Scientist: Let's start with the sequences. The target is a ROK family protein from Providencia, possibly one domain of it: MVNQTGHIDQIKQLNTGIVYRIIDQHGPISRIALSKQAQLAPASITKITRELMDAHLIKELEFPVLGLRGRPAVGLVIESEGWQFLAIRIEGQKLTISLKEINAVTLAQTEYPFTPLGNSEFIDFLSELISQFFASQQKILERVTAISILIDGILDPHTGVIHQHSSFKIHQLAIAEHLTKQTGLPVYLHPPVDALALMDLFSHQEKRKEKISFTYSYKMLLMSWY

Scientist: The binder is an 89-residue miniprotein, and this is its starting sequence: MTLEELTDRVVSAYRRYRDDDDDDDSELDSAIRELERELLQKAQSGTLTYDDLMYTYFQLVFVFDGDDELLSRFRPTFALAFFFYRKSR

Modelled complex:
């Protein structure tokens, strides 16, 4: 039956999740201890941990164990640096670049003054700061797989375009396209959390208008409150 | 519900949790669990796109920046979602 095959795959995926969570919480942990805690046969632990290591999510670590003669134990730990991301926050006249790993832990972070005016300066200054950051973190860079930019303004996150930003004097800047060409990485845009909350409130009241127009409304409402 | 809608519910619940005096996180916890379930289900079934995964990841990273407890709730979920996403390819 097709359902029987899907059922076996679901059980394997569940056990993978259990094993990964135990390694995350209790690593370094031996395969023997992992088998006991997960309540899985040693053969299952061997298969699951090999797959997780091949995916660069866990790694082996040798460590001394008190009371054991002459033989270091082999433990499993999370491989945090296997997947890296660049998170860029632009707020006021400050740009913050953070190097993050797959579990959202910050590996490095630097703040820069950031006051470009117009599309060209915005791209040029941002690109230069990204290059400077990569150069400064060269020892810890591994596999950077994406860049995300948090910025207020009138945005289209789907297309990666800043339609308008008053303080930076931006008009119709395809920032994701420009930075992707320069870095070879996918680039994403995100509005601030307060803008997301206001868009949700106005969506219920406005019968699901496009998010672009609600970002517009949020900026006007925020300004009126100050 | 889409991943975007579920993420919006987490953000809304987080804001209310932060602003509320009674320290009740039950709405936030329920929203987190529902997002986690859907994210992993899409990753396991091969219907999760890379853009959806990365957009969801970054949205939560930006929202919860500086809140290590809330980020730690999502750590294994995102790692497993990436793992299942890669295996489905």

Scientist: What does the site look like?

Colleague: The middle of it is a largely greasy patch on the target's strands: Phe85, Ala87, Ile147 and Leu150, with Tyr188 and His190 alongside. On one side are target helices carrying Tyr20, Asp24, Glu51 and Ala55; on another is a helix with Leu196, Ala197 and Asp200. Binder helix 3 covers the strands, helix 4 reaches the Tyr20 and Glu51 side, and helix 1 lies near Ala197. Both the structures and the binding outcomes we discuss are computed predictions; none of them is a measurement.

Scientist: Trial 1 is F62R, in helix 3. The template's Phe62 touches the target's Ala87, Arg89, Ser148, Ile149, Leu150 and His190, and its backbone hydrogen-bonds with Arg89. What happens?

Colleague: The modelled interface deteriorates badly, so the template stays. The model finds no trustworthy placement for Arg62, which leaves no new contacts to read. A likely reason is that a positive charge suits neither the greasy neighbors nor the target's own Arg89.

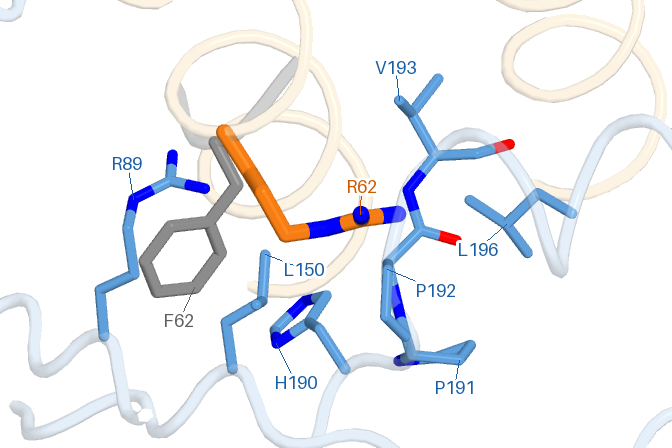
F62R laid onto the earlier design's pose, near the target's Arg89, Leu150 and His190; the old side chain is gray, the new one orange and the target's residues blue. Dashes in these pictures mark polar contacts in a single prediction; a bond that most other predictions lack is treated as absent in the text.

Scientist: Trial 2 is D51E, also in helix 3. Asp51 hydrogen-bonds to the target's Tyr188 and rests against it. Does one more carbon in the side chain matter?

Colleague: It is predicted to bind worse, and the template is kept. Glu51 only grazes the target's His158 and Tyr188. The charge is unchanged, so the extra length is the probable culprit.

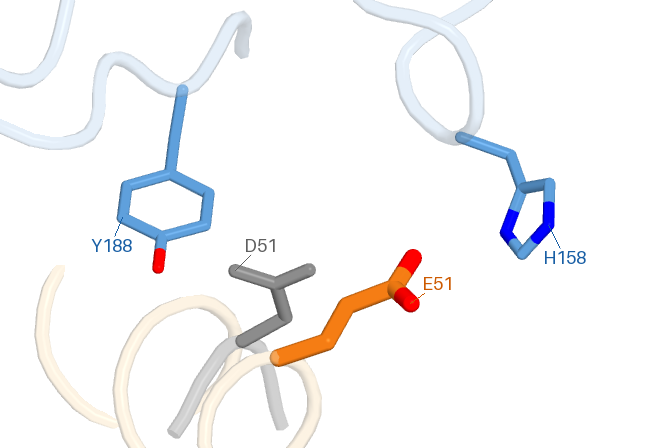
D51E beside the target's His158 and Tyr188.

Scientist: Trial 3 is Y55S. Tyr55, one helical turn along, lies against the target's Pro157 and His190. How does serine do?

Colleague: This one ranks worse, and the template doesn't change. Ser55 has only faint contact with the target's Tyr188 and His190. Serine is small and has no ring, so it probably leaves much of that surface uncovered.

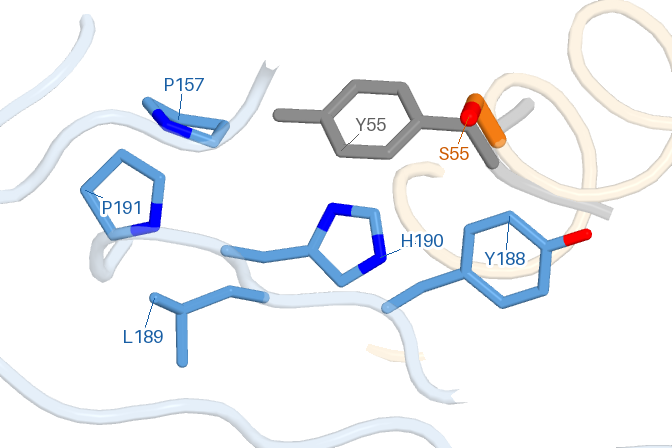
Y55S with the target's Pro157, Tyr188 and His190.

Scientist: Trial 4 returns to position 62 with F62L. The template still has Phe62 against the target's Ala87, Arg89, Ser148, Ile149, Leu150 and His190. Is a greasy but non-aromatic side chain enough?

Colleague: It comes out behind in the prediction, so Phe62 remains. Leu62 gets no reliable placement, and its contacts can't be compared. Leucine is smaller than phenylalanine and lacks the ring, which may be what costs it.

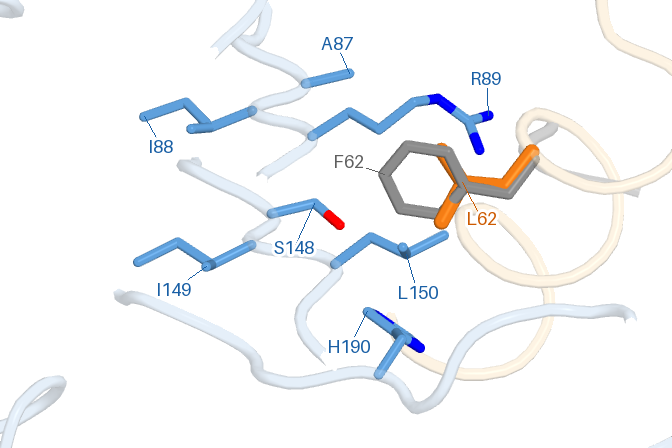
F62L among the target's Ala87, Arg89, Leu150 and His190.

Scientist: Trial 5 moves to helix 1 with S12F. Ser12 makes only slight contact with the target's Asp200. What does phenylalanine do there?

Colleague: The modelled interface improves, and S12F becomes part of the template. Phe12 now covers the target's Leu196, Met199 and Asp200. A large greasy ring next to Leu196 and Met199 plausibly explains the gain. Elsewhere, Tyr50, Met54 and Phe58 pick up contacts with the target's Pro186, Ala146 and Leu86, while Phe83 loses Ala55.

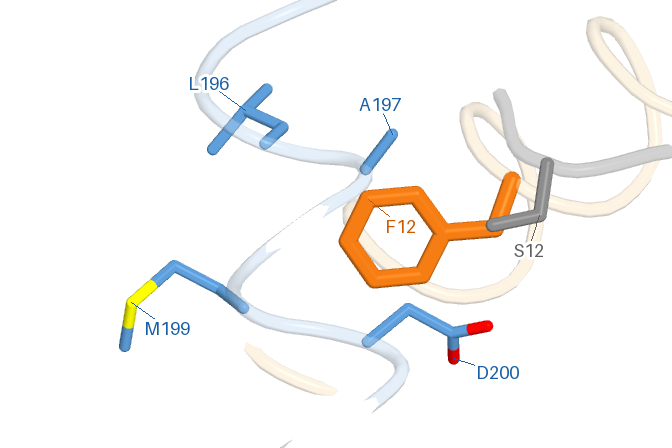
S12F near the target's Leu196, Met199 and Asp200.

Scientist: Trial 6 joins two replacements, D65K/A79S. Asp65, in the loop after helix 3, forms salt bridges with the target's Arg89 and Lys100. Ala79, in helix 4, sits against the target's Tyr20. How does the pair fare?

Colleague: It scores far below the template in the prediction and is dropped. Neither new residue is placed with confidence. Lysine would put a positive charge where the target already has two, a plausible problem, but the trial can't separate its effect from that of Ser79.

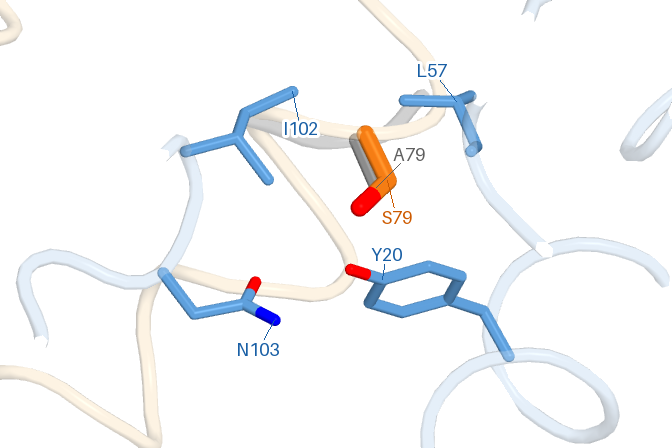
A79S, from the D65K/A79S pair, laid onto the earlier design's pose near the target's Tyr20, Leu57 and Asn103.

Scientist: Trial 7 is F62M. In the current template, Phe62 also reaches the target's Ile88, on top of its earlier contacts. Methionine is long and flexible; does it fill in for the ring?

Colleague: It ranks worse, and the template stands. Met62 keeps the target's Ala87, Ser148 and Leu150, as well as the backbone hydrogen bond with Arg89, but loses its contacts with Ile88, Ile149 and His190. The narrower, ring-free side chain probably covers less. New polar contacts elsewhere, such as a salt bridge from Arg18 to the target's Asp194, don't make up for it.

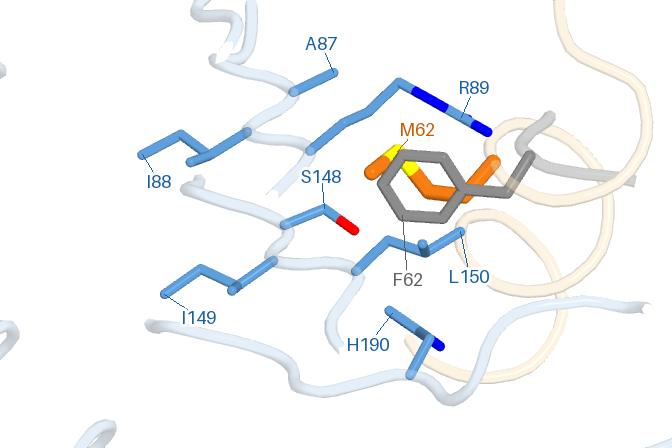
F62M with the target's Ala87, Ser148, Leu150 and His190.

Scientist: Trial 8 is another pair, V61D/R86W. Val61, in helix 3, lies against the target's Lys100. Arg86, near the end of helix 4, just brushes the target's Asp54 and Ala55. What comes of it?

Colleague: The pair comes out far ahead in the prediction, and both replacements enter the template. Asp61 forms a salt bridge with the target's Lys100, and Trp86 rests on the target's Asp54, Ala55 and Trp83. Opposite charges at one site and a broad aromatic surface at the other both make sense, but the trial doesn't show how much each contributes.

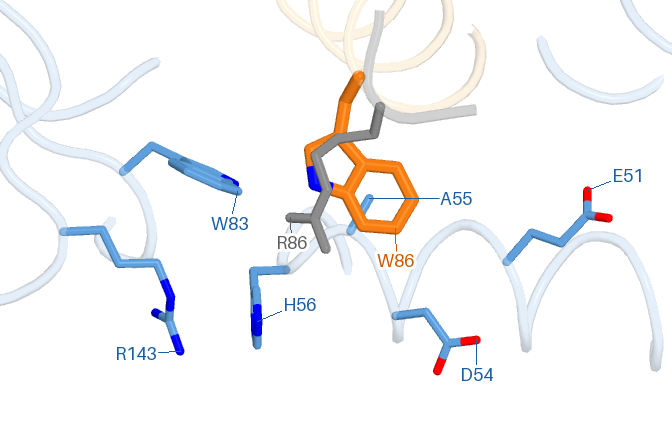
R86W, from the V61D/R86W pair, against the target's Asp54, Ala55 and Trp83.

Scientist: Trial 9 is F58R, in the middle of helix 3. Phe58 touches the target's Phe85, Leu86, Ala87, Ala146, Ile147, Ser148, Tyr188 and His190. Can arginine sit there?

Colleague: The prediction says no: the interface deteriorates by a large margin, and the template is unchanged. Arg58 has no dependable pose. Burying a charge among so many greasy neighbors is the likely difficulty.

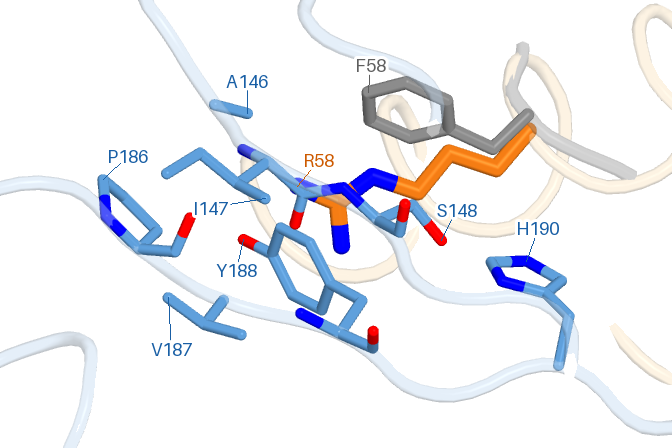
F58R laid onto the earlier design's pose, near the target's Ala146, Ile147, Tyr188 and His190.

Scientist: Trial 10 is Y55F/K87M. Tyr55 rests against the target's His190, and Lys87, in helix 4, forms a salt bridge with the target's Glu51. What changes?

Colleague: The pair is predicted to bind worse, so it isn't carried forward. Phe55 actually touches more, namely the target's Pro157, Tyr188 and His190. Met87 has no steady contact, and the salt bridge to Glu51 is gone. That loss may matter, but the whole pose shifts too, and the two replacements can't be untangled.

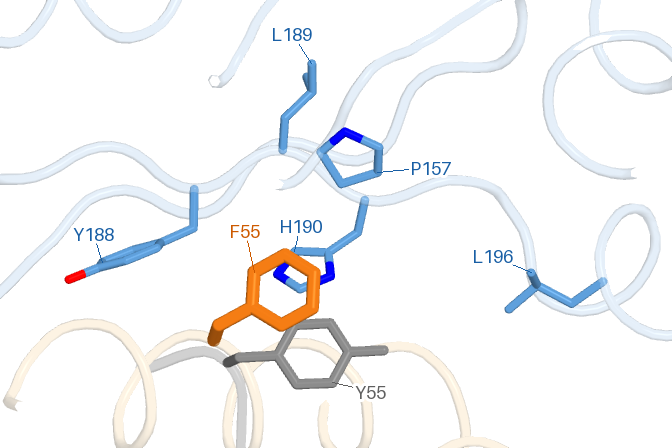
Y55F, from the Y55F/K87M pair, near the target's Pro157, Tyr188 and His190.

Scientist: Trial 11 is F83Q, in helix 4. Phe83 sits among the target's Thr16, Glu51, Leu52, Ala55 and Leu57. Does a polar side chain work?

Colleague: It scores far below the template in the prediction, and Phe83 stays. No confident position emerges for Gln83. Glutamine is polar and has no ring, so it is probably a poor match for Leu52, Ala55 and Leu57.

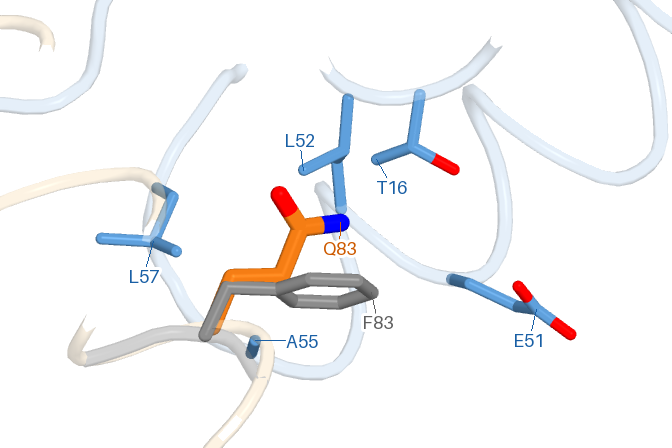
F83Q laid onto the earlier design's pose, among the target's Thr16, Glu51, Leu52 and Leu57.

Scientist: Trial 12 repeats F62L, now in the template with Phe12, Asp61 and Trp86. Phe62 still covers the target's Ala87, Ile88, Arg89, Ser148, Ile149, Leu150 and His190. Does the new background change the answer?

Colleague: The direction is the same and the predicted loss is now large. The template keeps Phe62. Leu62 again lacks a credible placement, and its smaller, ring-free shape remains the simplest explanation.

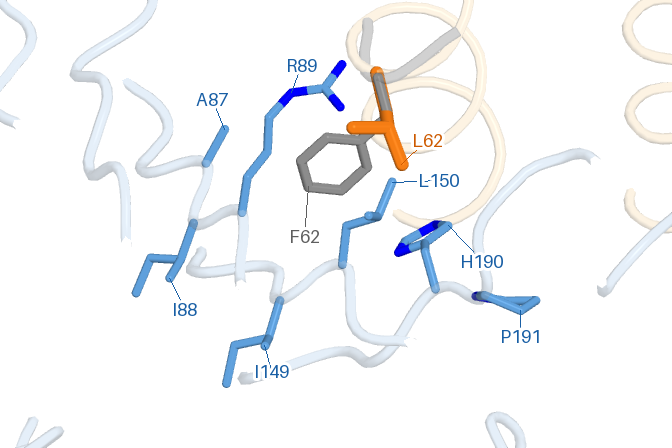
F62L laid onto the earlier design's pose, near the target's Ala87, Arg89, Leu150 and His190.

Scientist: Trial 13 is F58H. Phe58 has the same broad set of contacts as in trial 9. Histidine keeps a ring, so is that sufficient?

Colleague: Apparently not: the modelled interface is far worse, and the template holds. His58 still meets the target's Phe85, Ser148, Tyr188 and His190, but loses Leu86, Ala87, Ala146 and Ile147. Its ring is smaller and more polar, which probably suits those greasy residues less well.

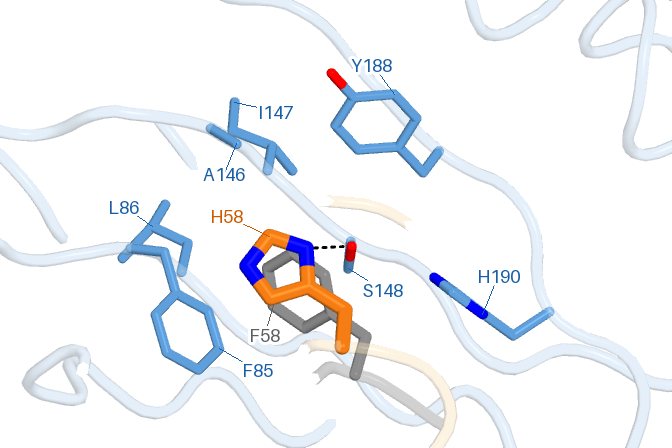
F58H with the target's Phe85, Ile147, Tyr188 and His190.

Scientist: Trial 14 is R15I/W86R. Arg15, in helix 1, has a salt bridge with the target's Asp194, while Trp86 covers the target's Asp54, Ala55 and Trp83. What does the pair do?

Colleague: It ranks worse, and neither replacement is kept. Ile15 gains the target's Val193, Leu196 and Ala197 but gives up the salt bridge. Arg86 holds on to Trp83 alone. The lost charge pairing and the lost aromatic surface could both contribute, and the trial can't apportion the blame.

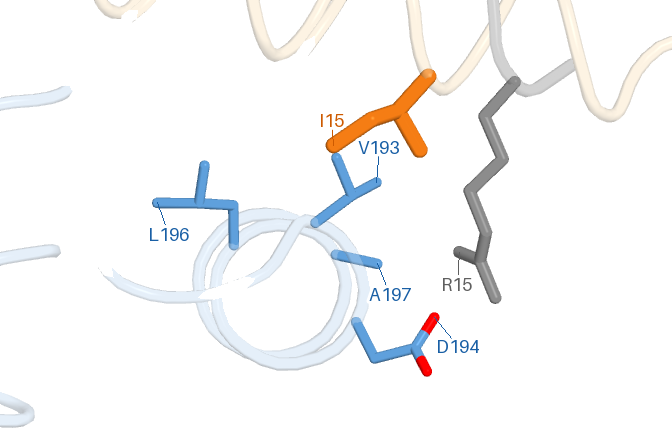
R15I, from the R15I/W86R pair, near the target's Val193, Asp194, Leu196 and Ala197.

Scientist: Trial 15 is L80I, in helix 4. Leu80 lies against the target's Thr16, Gly17 and Tyr20. Does the branching matter?

Colleague: Hardly: the prediction puts it level with the template, which therefore stays. Ile80 keeps Gly17 and Tyr20 and loses Thr16. The two side chains are equally greasy and similar in size, which fits a flat result.

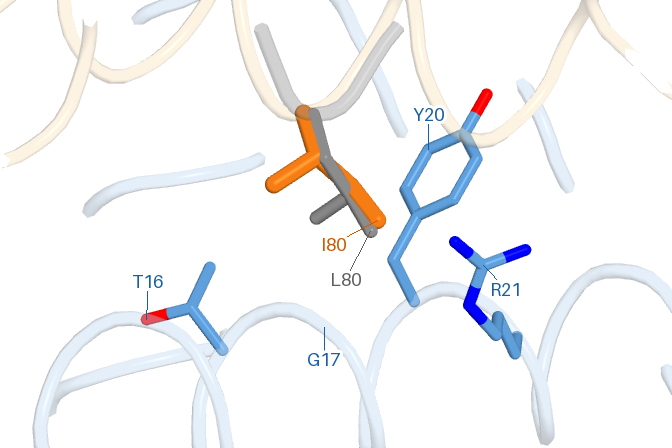
L80I beside the target's Thr16, Gly17 and Tyr20.

Scientist: Trial 16 is P76Y, at the start of helix 4. Pro76 touches the target's Tyr20 and Arg21. What does tyrosine bring?

Colleague: The variant comes out ahead in the prediction and becomes the template. Tyr76 keeps both of those contacts and adds the target's Asp24, including a hydrogen bond to it. A larger aromatic side chain with a hydroxyl group offers both surface and polarity, a reasonable explanation for the gain.

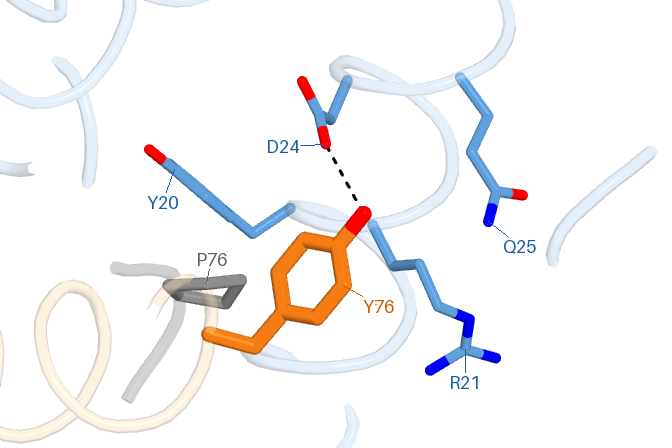
P76Y with the target's Tyr20, Arg21 and Asp24.

Scientist: Trial 17 is L71R, also in helix 4. Leu71 rests on the target's Ala104. Is a long charged side chain tolerated?

Colleague: Yes, with no real change in the predicted ranking, so the template keeps Leu71. Arg71 still touches Ala104, and the only loss is a contact between Phe84 and the target's Leu14. With so small a contact at stake, the position is probably undemanding.

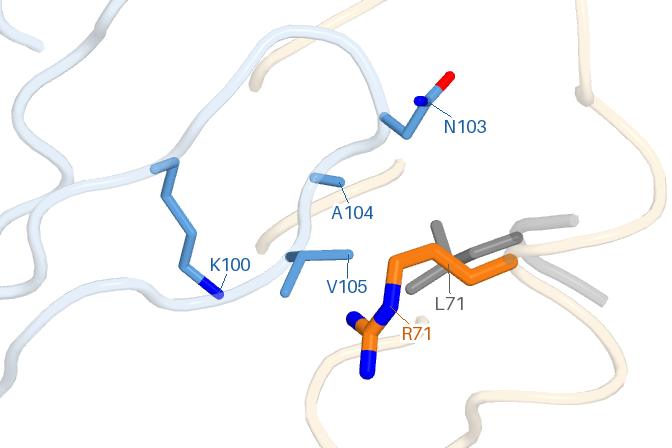
L71R near the target's Lys100, Asn103 and Ala104.

Scientist: Trial 18 tries F83Q again, now with Tyr76 in the template. Phe83 contacts the target's Thr16, Glu51, Leu52 and Leu57. Is the result any different?

Colleague: No, the modelled interface is again much worse, and the template survives. Gln83 still has no reliable pose, and the same mismatch between a polar side chain and a greasy pocket is the likely cause.

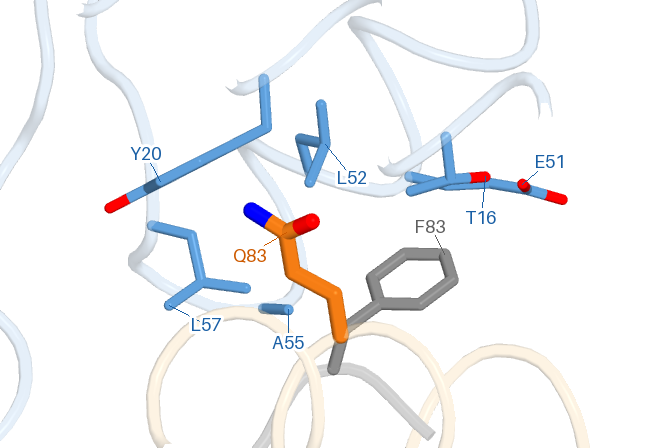
F83Q laid onto the earlier design's pose, near the target's Thr16, Glu51, Leu52 and Leu57.

Scientist: So which design stands at the end?

Colleague: The template from trial 16, which carries S12F/V61D/R86W/P76Y. It is predicted to bind far better than the starting design, though whether it really binds is unknown. Its sequence is: MTLEELTDRVVFAYRRYRDDDDDDDSELDSAIRELERELLQKAQSGTLTYDDLMYTYFQLDFVFDGDDELLSRFRYTFALAFFFYWKSR

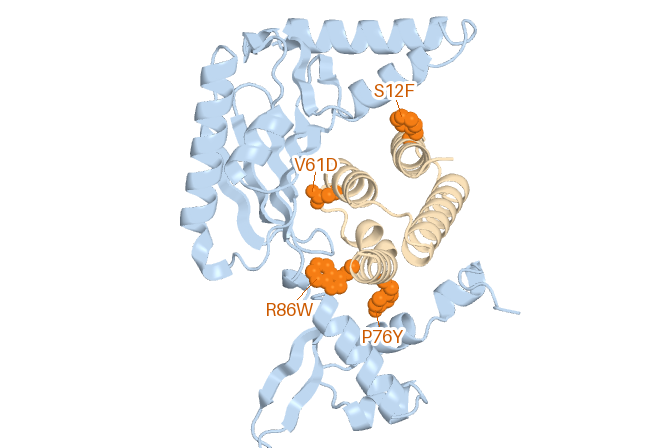
The whole final complex, with the target pale blue, the binder pale orange and the side chains that differ from the start shown as orange spheres.

Scientist: What does this target want from a binder, then?

Colleague: The predictions favor large aromatic side chains over its greasy patches. Phe62 and Phe58 carry the middle: arginine, leucine and methionine all lose at 62, and arginine and histidine both lose at 58. Phe83 does the same job by the target's Leu52 and Leu57, where glutamine fails twice. At the edges, Phe12 by Leu196 and Tyr76 by Tyr20 and Asp24 each help on their own.

Scientist: And the polar positions?

Colleague: They look for a specific partner. Asp51 suits the target's Tyr188 better than the longer glutamate does. Asp61 facing Lys100 and Trp86 over Ala55 and Trp83 are favored as a pair, with their shares unknown. Tyr55 outdoes serine, but its hydroxyl is never tested alone. Keeping Asp65 by Arg89 and Lys100, Lys87 by Glu51 and Arg15 by Asp194 is sensible on charge grounds, though each was changed only alongside another residue. Positions 71 and 80 tolerate the one swap tried at each.

Scientist: What should a designer avoid?

Colleague: On these predictions, avoid putting charged or polar side chains at 58, 62 or 83, and avoid trimming the aromatic ring at 62 or 55. New contacts elsewhere don't rescue the loss of a central one, as methionine at 62 shows.